A phenylalanine juts from a helix of the target, a bacterial DUF3846 domain-containing protein. Acidic residues follow it along the helix, and nearby lies the edge of a β-strand, with which the starting design, a 64-residue minibinder, pairs its own third strand.

Target sequence: MADREIENDSQEVPEIPEILEKVLLFSLDEAKEKMSQGAEVIPFTALVVKDNLFIESHPGETAEECFNFAEHTVKGARGADAYALCYDGYIDTDDGQKDALIAEGGVPGEDEGFAVGFLYAIEGEEPVFEDEPVFIGAAPNFMGSLKDASEYGDDEIDEKYLEDAPEDEPEPEAL

Starting binder sequence: SLRPPTREEWERRAETGKKRFAKMLGIEVDRVEVEVAEDGTRARMTYFDKNGKVVFTIYQKSYQ

Predicted complex (target, then binder):
């Protein structure tokens, strides 16, 4: 009775690179945390560079300006393995437009990225989020013209991404 | 108008991040160290496991 599987949980999810899925979900979680504390979610980028995560808000006078700053930041992120661009928006559903935190992202060299959303509703003055984020679809990939991170030398990488790793906690003194 | 997070807001984000990021990344996280820049707009959050090893670091520049 060893089987082949009989598939009866057929939720179709596109294959998203693991590092991209992580940074997308990480960004939605950060936005949810900000919003739950009463802060406005200014569009922000999250970049994975080695073992570090670089998160930057992109304030601007218009939404277009915020997204232009974010795009510029991502296109210049040599040495990054993935990015997410996260913002407060909405998703068109069969039941109408619904508020959502949205994360779009990609990896170097791919034609397209992916978008995921975290649906919420304002109840009173508090956001109430659905249980899990949802896959939205394909998204622009601002890293499409970047090479794999390993192909850049340090002289090609912005110094802010070359931060030395923080040190482990000191071991207790011996003797 | 926009303002940076307060010290308390930075610390709350970092503290709730211990369990949130452990779950998302499938790693053990024991504590976090938060270093906030003088102007309050930037912070470095260093996450450690129970042995004191750095498991990941977040550099943030934020407004709200």
């Amino acid at each position: 009775m060893a089987d082949r599987e009989i598939e009866n949980d057929s939720q179709e999810v596109p294959e998203i690179p693991e590092i991209l899925e992580k940074v997308l979900l990480f960004s939605l979680d950060e936005a949810k945390e900000k919003m739950s504390q009463g802060a406005e979610v200014i569009p922000f980028t999250a970049l994975v560079v080695k073992d570090n995560l670089f998160i930057e808000s992109h304030p601007g006078e218009t939404a277009e300006e915020c997204f232009n700053f974010a795009e510029h930041t991502v296109k210049g992120a040599r040495g990054a393995d993935a990015y997410a661009l996260c913002y407060d928006g909405y998703i068109d559903t069969d039941d109408g437009q619904k508020d959502a935190l949205i994360a779009e992202g990609g990896v170097p060299g791919e034609d397209e990225g992916f978008a995921v959303g975290f649906l919420y509703a304002i109840e009173g003055e508090e956001p109430v989020f659905e249980d899990e984020p949802v896959f939205i679809g394909a998204a622009p990939n601002f890293m499409g013209s970047l090479k794999d991170a390993s192909e850049y030398g340090d002289d090609e990488i912005d110094e802010k991404y070359l931060e030395d790793a923080p040190e482990d906690e000191p071991e207790p003194e011996a003797l | 108008s926009l303002r940076p997070p307060t010290r308390e807001e930075w610390e709350r984000r970092a503290e709730t991040g211990k369990k949130r990021f452990a779950k998302m990344l499938g790693i053990e996280v024991d504590r976090v160290e938060v270093e906030v820049a003088e102007d309050g707009t930037r912070a470095r959050m260093t996450y450690f496991d129970k042995n004191g090893k750095v498991v990941f670091t977040i550099y943030q520049k934020s407004y709200q």

Every structure here is computed and every binding outcome is inferred from those models, with nothing measured. Each round makes one or two replacements in the binder, starting from the best design so far.

## Round 1: F56Y and Q60E

With F56Y and Q60E, predicted affinity improves. Both sit on the binder's third strand. The ring at position 56 leaves target F26 and, as a tyrosine, lies against target D51 and L53, where its hydroxyl may find more polar surroundings. Position 60 still touches target I55, though its new negative charge is close to target E30. Neither replacement can be credited alone, and both are carried forward.

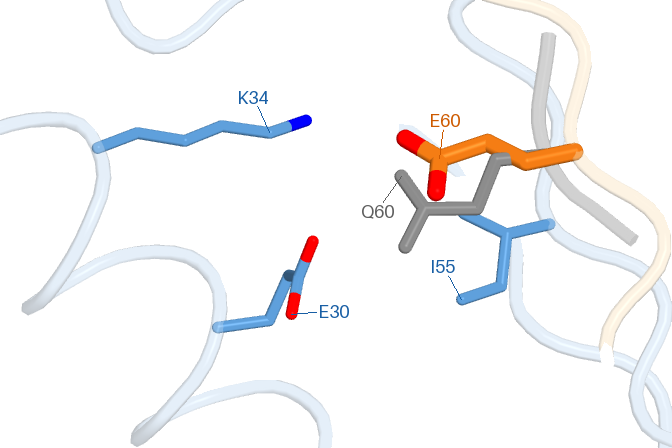
Q60E, with the old side chain in gray, the new one in orange, and target E30, K34 and I55 in blue. Dashes in these pictures mark polar contacts in a single prediction; a bond that most other predictions lack is treated as absent in the text.

## Round 2: T57F

T57F yields a binder expected to grip the target less firmly than the best design so far. This third-strand position keeps its backbone hydrogen bond to target L53 and its contact with target P166, and the ring adds target N52 and A165. Meanwhile, binder R44 loses target P166. A bulky nonpolar group may sit awkwardly here despite touching more of the target. Threonine stays.

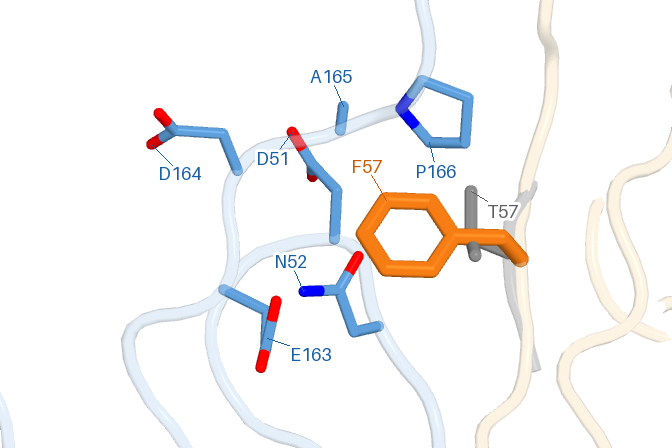
T57F among target D51, N52, A165 and P166.

## Round 3: G52N and T57I

Together, G52N and T57I make the modelled interaction weaker. In a binder loop, G52 had a backbone hydrogen bond to target E169, whereas asparagine only grazes target D168. The salt bridge from binder R31 to target E169 also disappears. Isoleucine 57 keeps the strand pairing but trades target P166 for A165. The cost could lie in losing glycine's flexibility, threonine's small polar side chain, or both, and the pair is dropped.

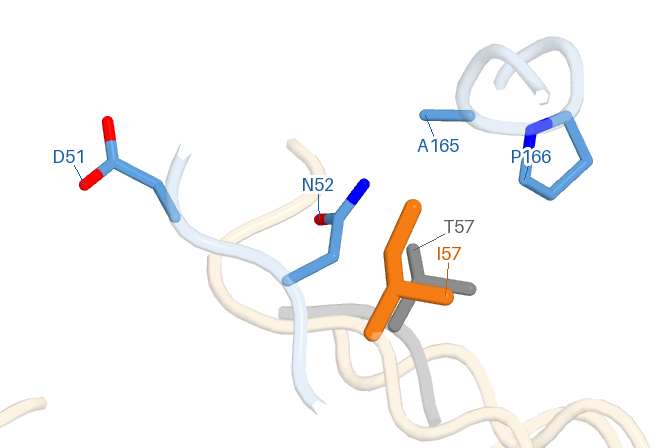
T57I beside target D51, N52, A165 and P166.

## Round 4: K53S and Y63S

After K53S and Y63S, computed affinity is greatly reduced. Binder K53 rested against target D168 and binder Y63 against target P59, but neither serine keeps a lasting contact from these loop positions. Aromatic rings stack well on proline, so losing the tyrosine is a plausible cause, although its effect cannot be separated from the lysine's. Neither replacement is kept.

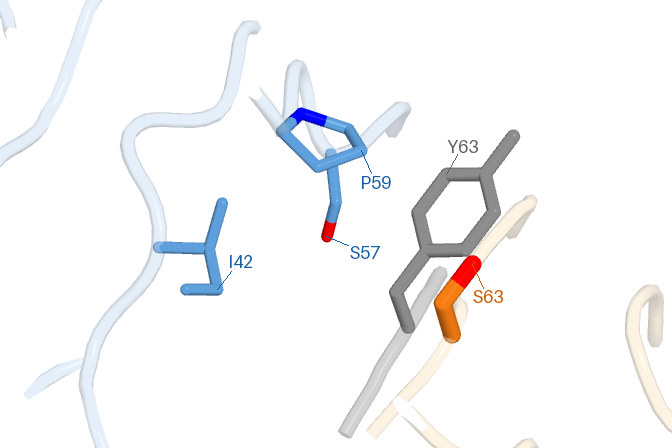
Y63S near target I42, S57 and P59.

## Round 5: I58V

The binder with I58V is predicted to outbind the best design so far by a wide margin. Valine is one carbon smaller, yet from the third strand it touches the same target residues, L53 and I55. The differences appear along the binder's helix: R20 reaches target F26, F21 reaches target L53, and K23 takes over from R20 in a salt bridge with target D29, while M24 loses target L25 and D29. Trimming the strand residue may let the helix settle more favorably against the target's hydrophobic patch. I58V is carried forward.

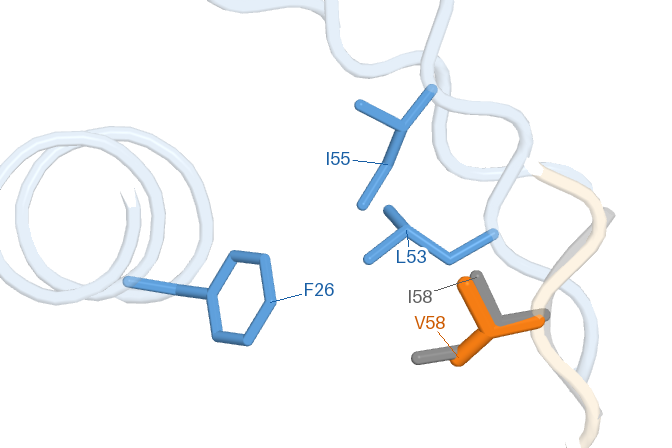
I58V with target F26, L53 and I55.

## Round 6: A37D

Predicted affinity for the A37D variant is essentially unaltered. This binder loop position has no stable contact with the target as either alanine or aspartate, which probably explains why the added charge matters little. Contacts gained elsewhere, with target P166 and E169, bring no clear benefit, and alanine stays.

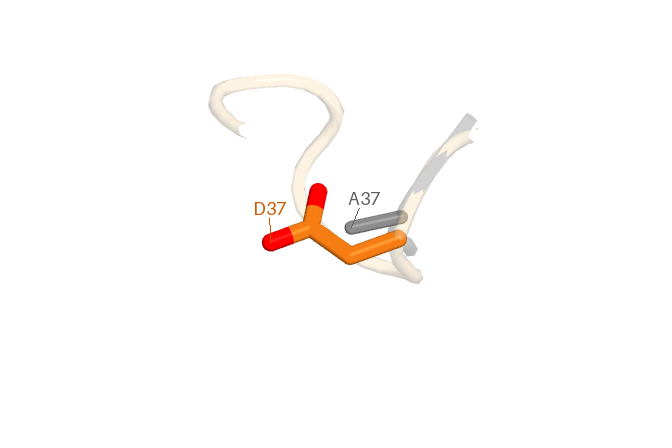
A37D, with no target residue close enough to be drawn.

## Round 7: R13E and E35T

R13E and E35T give a binder modelled to hold the target about as firmly as the best design so far. On the binder's helix, position 13 swaps one like-charge neighbor for another: arginine was near target K34, and glutamate is near target E30. On the first strand, position 35 loses its contact with target P170. The binder shifts its pose without evident gain, and the pair is set aside.

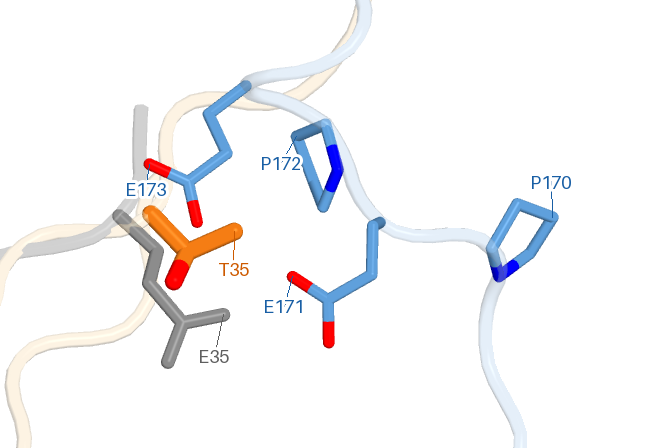
E35T alongside target P170, E171, P172 and E173.

## Round 8: L2Q and Y63F

L2Q and Y63F make the predicted interaction neither clearly stronger nor weaker. Near the binder's N-terminus, glutamine touches target I42 and P59 as leucine did. At the other end of the chain, phenylalanine 63 stays on target P59 and adds packing and a backbone hydrogen bond with target S57. Both new side chains seem able to do the work of the old, but neither is adopted.

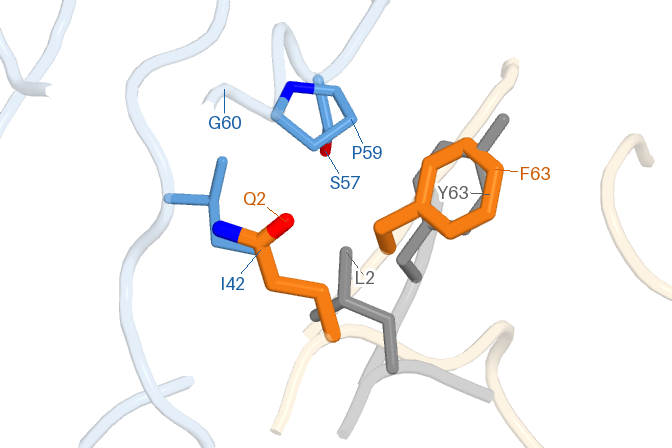
Y63F and L2Q around target I42, S57, P59 and G60.

## Round 9: E35M and Y59W

After E35M and Y59W, expected affinity is about unchanged. Methionine 35 touches target P172 in place of P170. In the binder's third strand, tryptophan 59 preserves the backbone hydrogen bonds to target L53 and I55 and the packing against target F54. It also hydrogen bonds to target N52 and reaches target L175. The extra reach brings no net advantage in this pair, which is not retained.

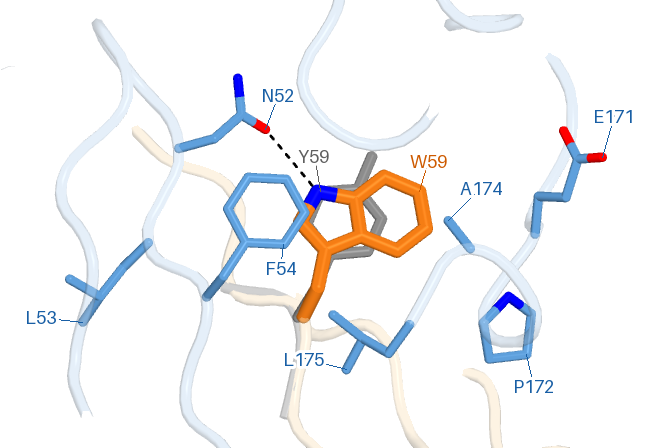
Y59W with target N52, L53, F54 and L175.

## Round 10: T16R and R44K

The binder with T16R and R44K roughly matches the best design so far in predicted affinity. Arginine 16, on the helix, adds a salt bridge to that position's contact with target E33. Lysine 44, on the second strand, gives up the contact that arginine made with target P170. Surface salt bridges often earn little, because water already solvates both charges well, and that may apply here. Both replacements are left behind.

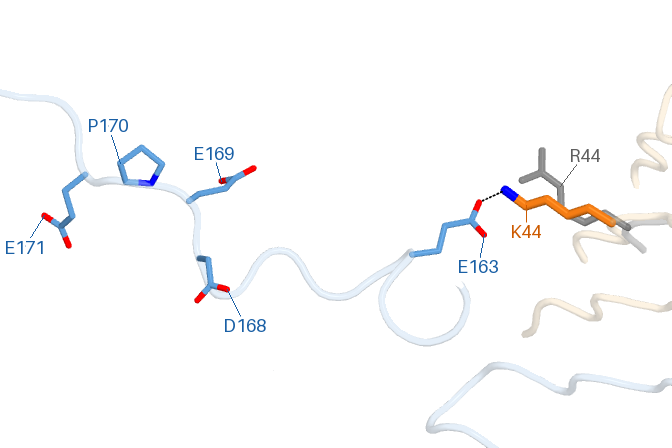
R44K near target E163, D168, E169 and P170.

## Round 11: R20H and Y59F

With R20H and Y59F, computed affinity is much the same. On the binder's helix, R20 formed salt bridges with target E30 and E33. Histidine loses both, but hydrogen bonds to target E30 and still touches target F26 and D29. Phenylalanine 59 maintains the strand pairing and the contacts with target N52 and F54. The salt bridges and the tyrosine hydroxyl appear dispensable, unless opposing effects cancel. The pair is not adopted.

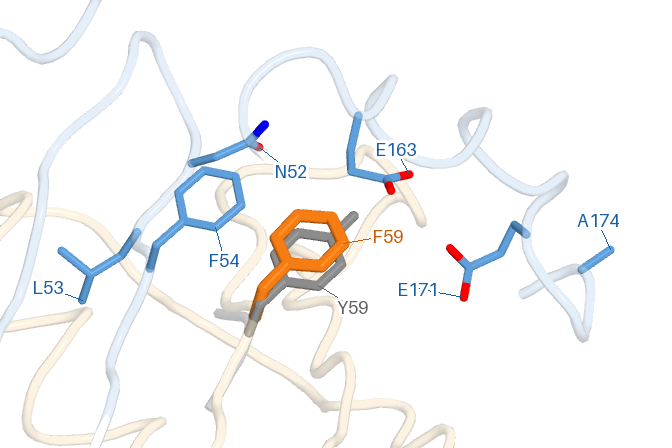
Y59F beside target N52, L53, F54 and E163.

## Round 12: Y63F

Y63F alone yields a binder expected to grip about as firmly as the best design so far. Either ring lies against target P59, which suggests that the aromatic surface does the work in this loop and the hydroxyl adds little. That reading also fits round 4, where the ring was removed. Tyrosine stays.

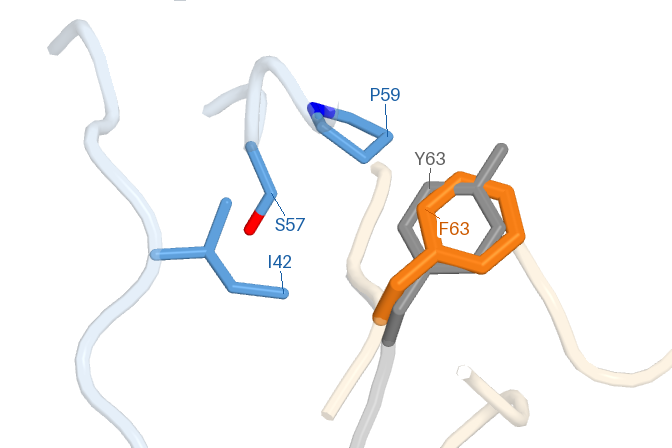
Y63F next to target I42, S57 and P59.

## Round 13: R44K

On its own, R44K leaves the modelled interaction at about the same strength. As in round 10, lysine lets go of target P170 and finds no regular partner. Testing it singly suggests that this contact with the target's C-terminal tail is worth little, and that R44K was not masking a gain from T16R. Arginine remains.

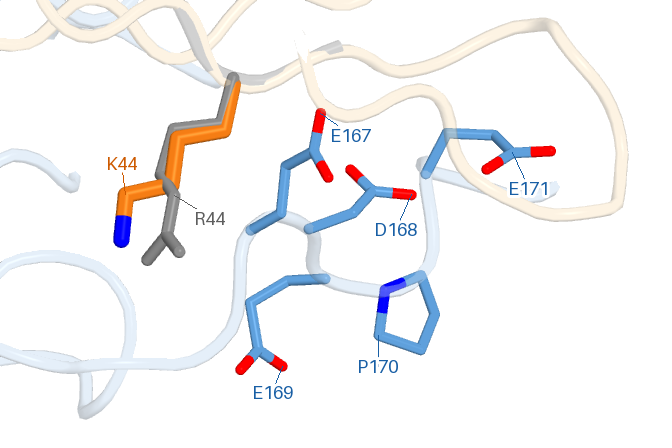
R44K with the target stretch from E167 to E171.

## Round 14: K18H

After K18H, predicted affinity for the target is improved. Lysine at this helix position had no persistent target contact, whereas histidine lies against target F26. The pose shifts, and binder F21 gains target K22, V23 and V48, while binder R20 loses target F26, D29 and its salt bridge with target E30. A compact ring probably suits the target's phenylalanine better than a long charged chain, and the fuller packing of binder F21 may also help. K18H is carried forward.

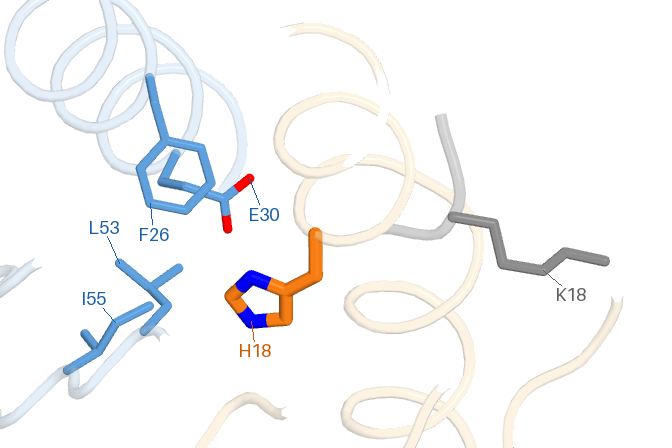
K18H, with the old binder laid onto the new pose, near target F26, E30, L53 and I55.

## Round 15: Y59T

The binder with Y59T is computed to be on a par with the best design so far. Threonine loses the ring's contact with target L175 and the pose shifts, but it still touches target F54 and keeps the backbone hydrogen bonds to target L53 and I55. Since tryptophan and phenylalanine also preserved these, strand pairing seems to matter more here than side-chain size. Tyrosine is retained.

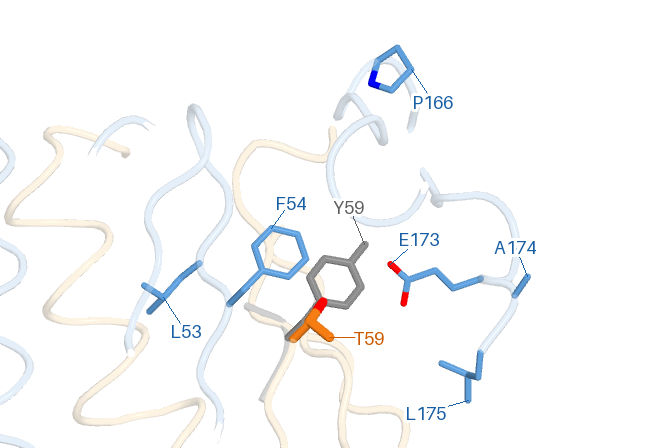
Y59T among target L53, F54, P166 and L175.

## Round 16: R44N

Predicted affinity with R44N is effectively unaltered. Like lysine, asparagine fails to hold target P170 from the second strand. Elsewhere, binder R12 gains a hydrogen bond to target Q37 and binder S62 loses one to target K34. Position 44 apparently needs no positive charge, even with the target's acidic tail nearby. The replacement is not kept.

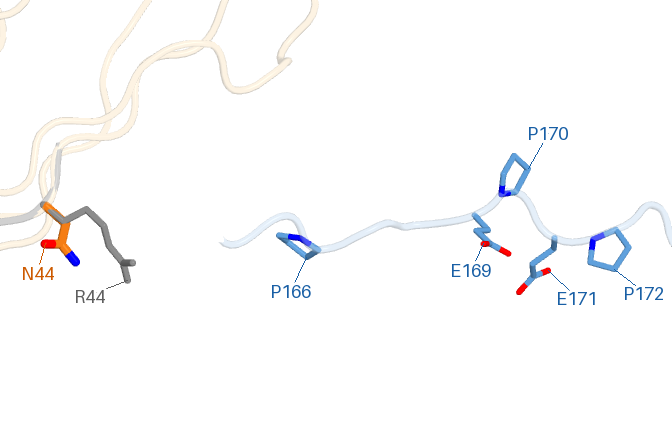
R44N near target P166, E169 and P170.

## Round 17: F21R and S62R

F21R and S62R yield a binder predicted to grip far less firmly than the best design so far. Binder F21 was nestled among target K22, V23, F26, V48 and L53. Arginine keeps only F26 from that group and forms salt bridges with target D29, E30 and E33 as the pose shifts. In the binder's closing loop, arginine 62 also bridges to target E30, but puts a positive charge beside target K34, where serine had a hydrogen bond. The new ion pairs probably cannot repay the lost hydrophobic packing, though either replacement may contribute. Both are discarded.

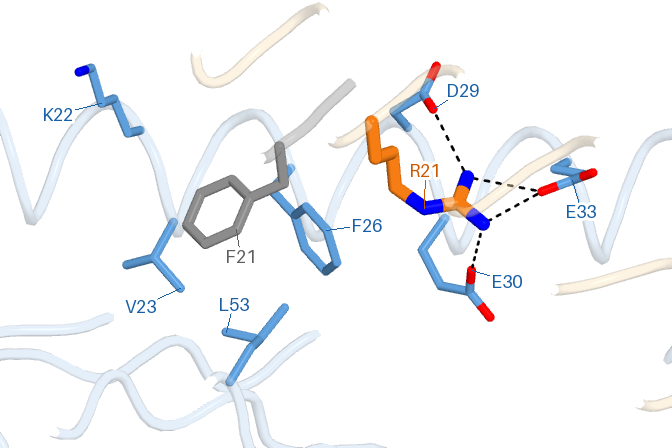
F21R with target K22, V23, F26, D29, E30, E33 and L53.

## What this target wants from a binder

The best design overall comes from round 14 and carries K18H, F56Y, I58V and Q60E. It is predicted to bind far better than the starting design, and its interface is modelled with confidence.

Final binder sequence: SLRPPTREEWERRAETGHKRFAKMLGIEVDRVEVEVAEDGTRARMTYFDKNGKVVYTVYEKSYQ

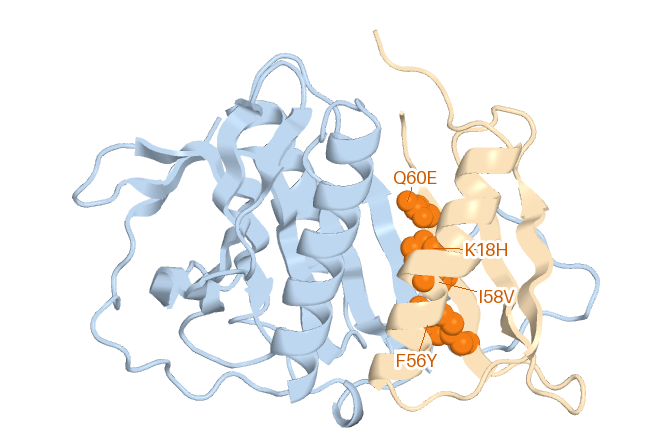
The whole final complex, with the target in pale blue, the binder in pale orange and the side chains that differ from the start as orange spheres.

The predictions favor a binder strand whose positions 57, 59 and 61 pair, backbone to backbone, with the target's edge from D51 to S57. Along that strand they prefer threonine to a larger nonpolar residue at 57, and strongly prefer valine to isoleucine at 58, while 59 accepts either a ring or threonine. Binder Y56 and E60 are supported only as a pair.

On the binder's helix, the models favor a compact ring at 18 against target F26, and a hydrophobic ring at 21 among target V23, F26, V48 and L53. Near the binder's C-terminus, tyrosine or phenylalanine at 63 covers target P59.

The predictions give little reason to chase extra salt bridges or side-chain contacts with the end of the target's tail. They argue against arginines at binder 21 and 62, serines at 53 and 63, and asparagine at 52 with isoleucine at 57, although each of those warnings rests on a pair of replacements tested together.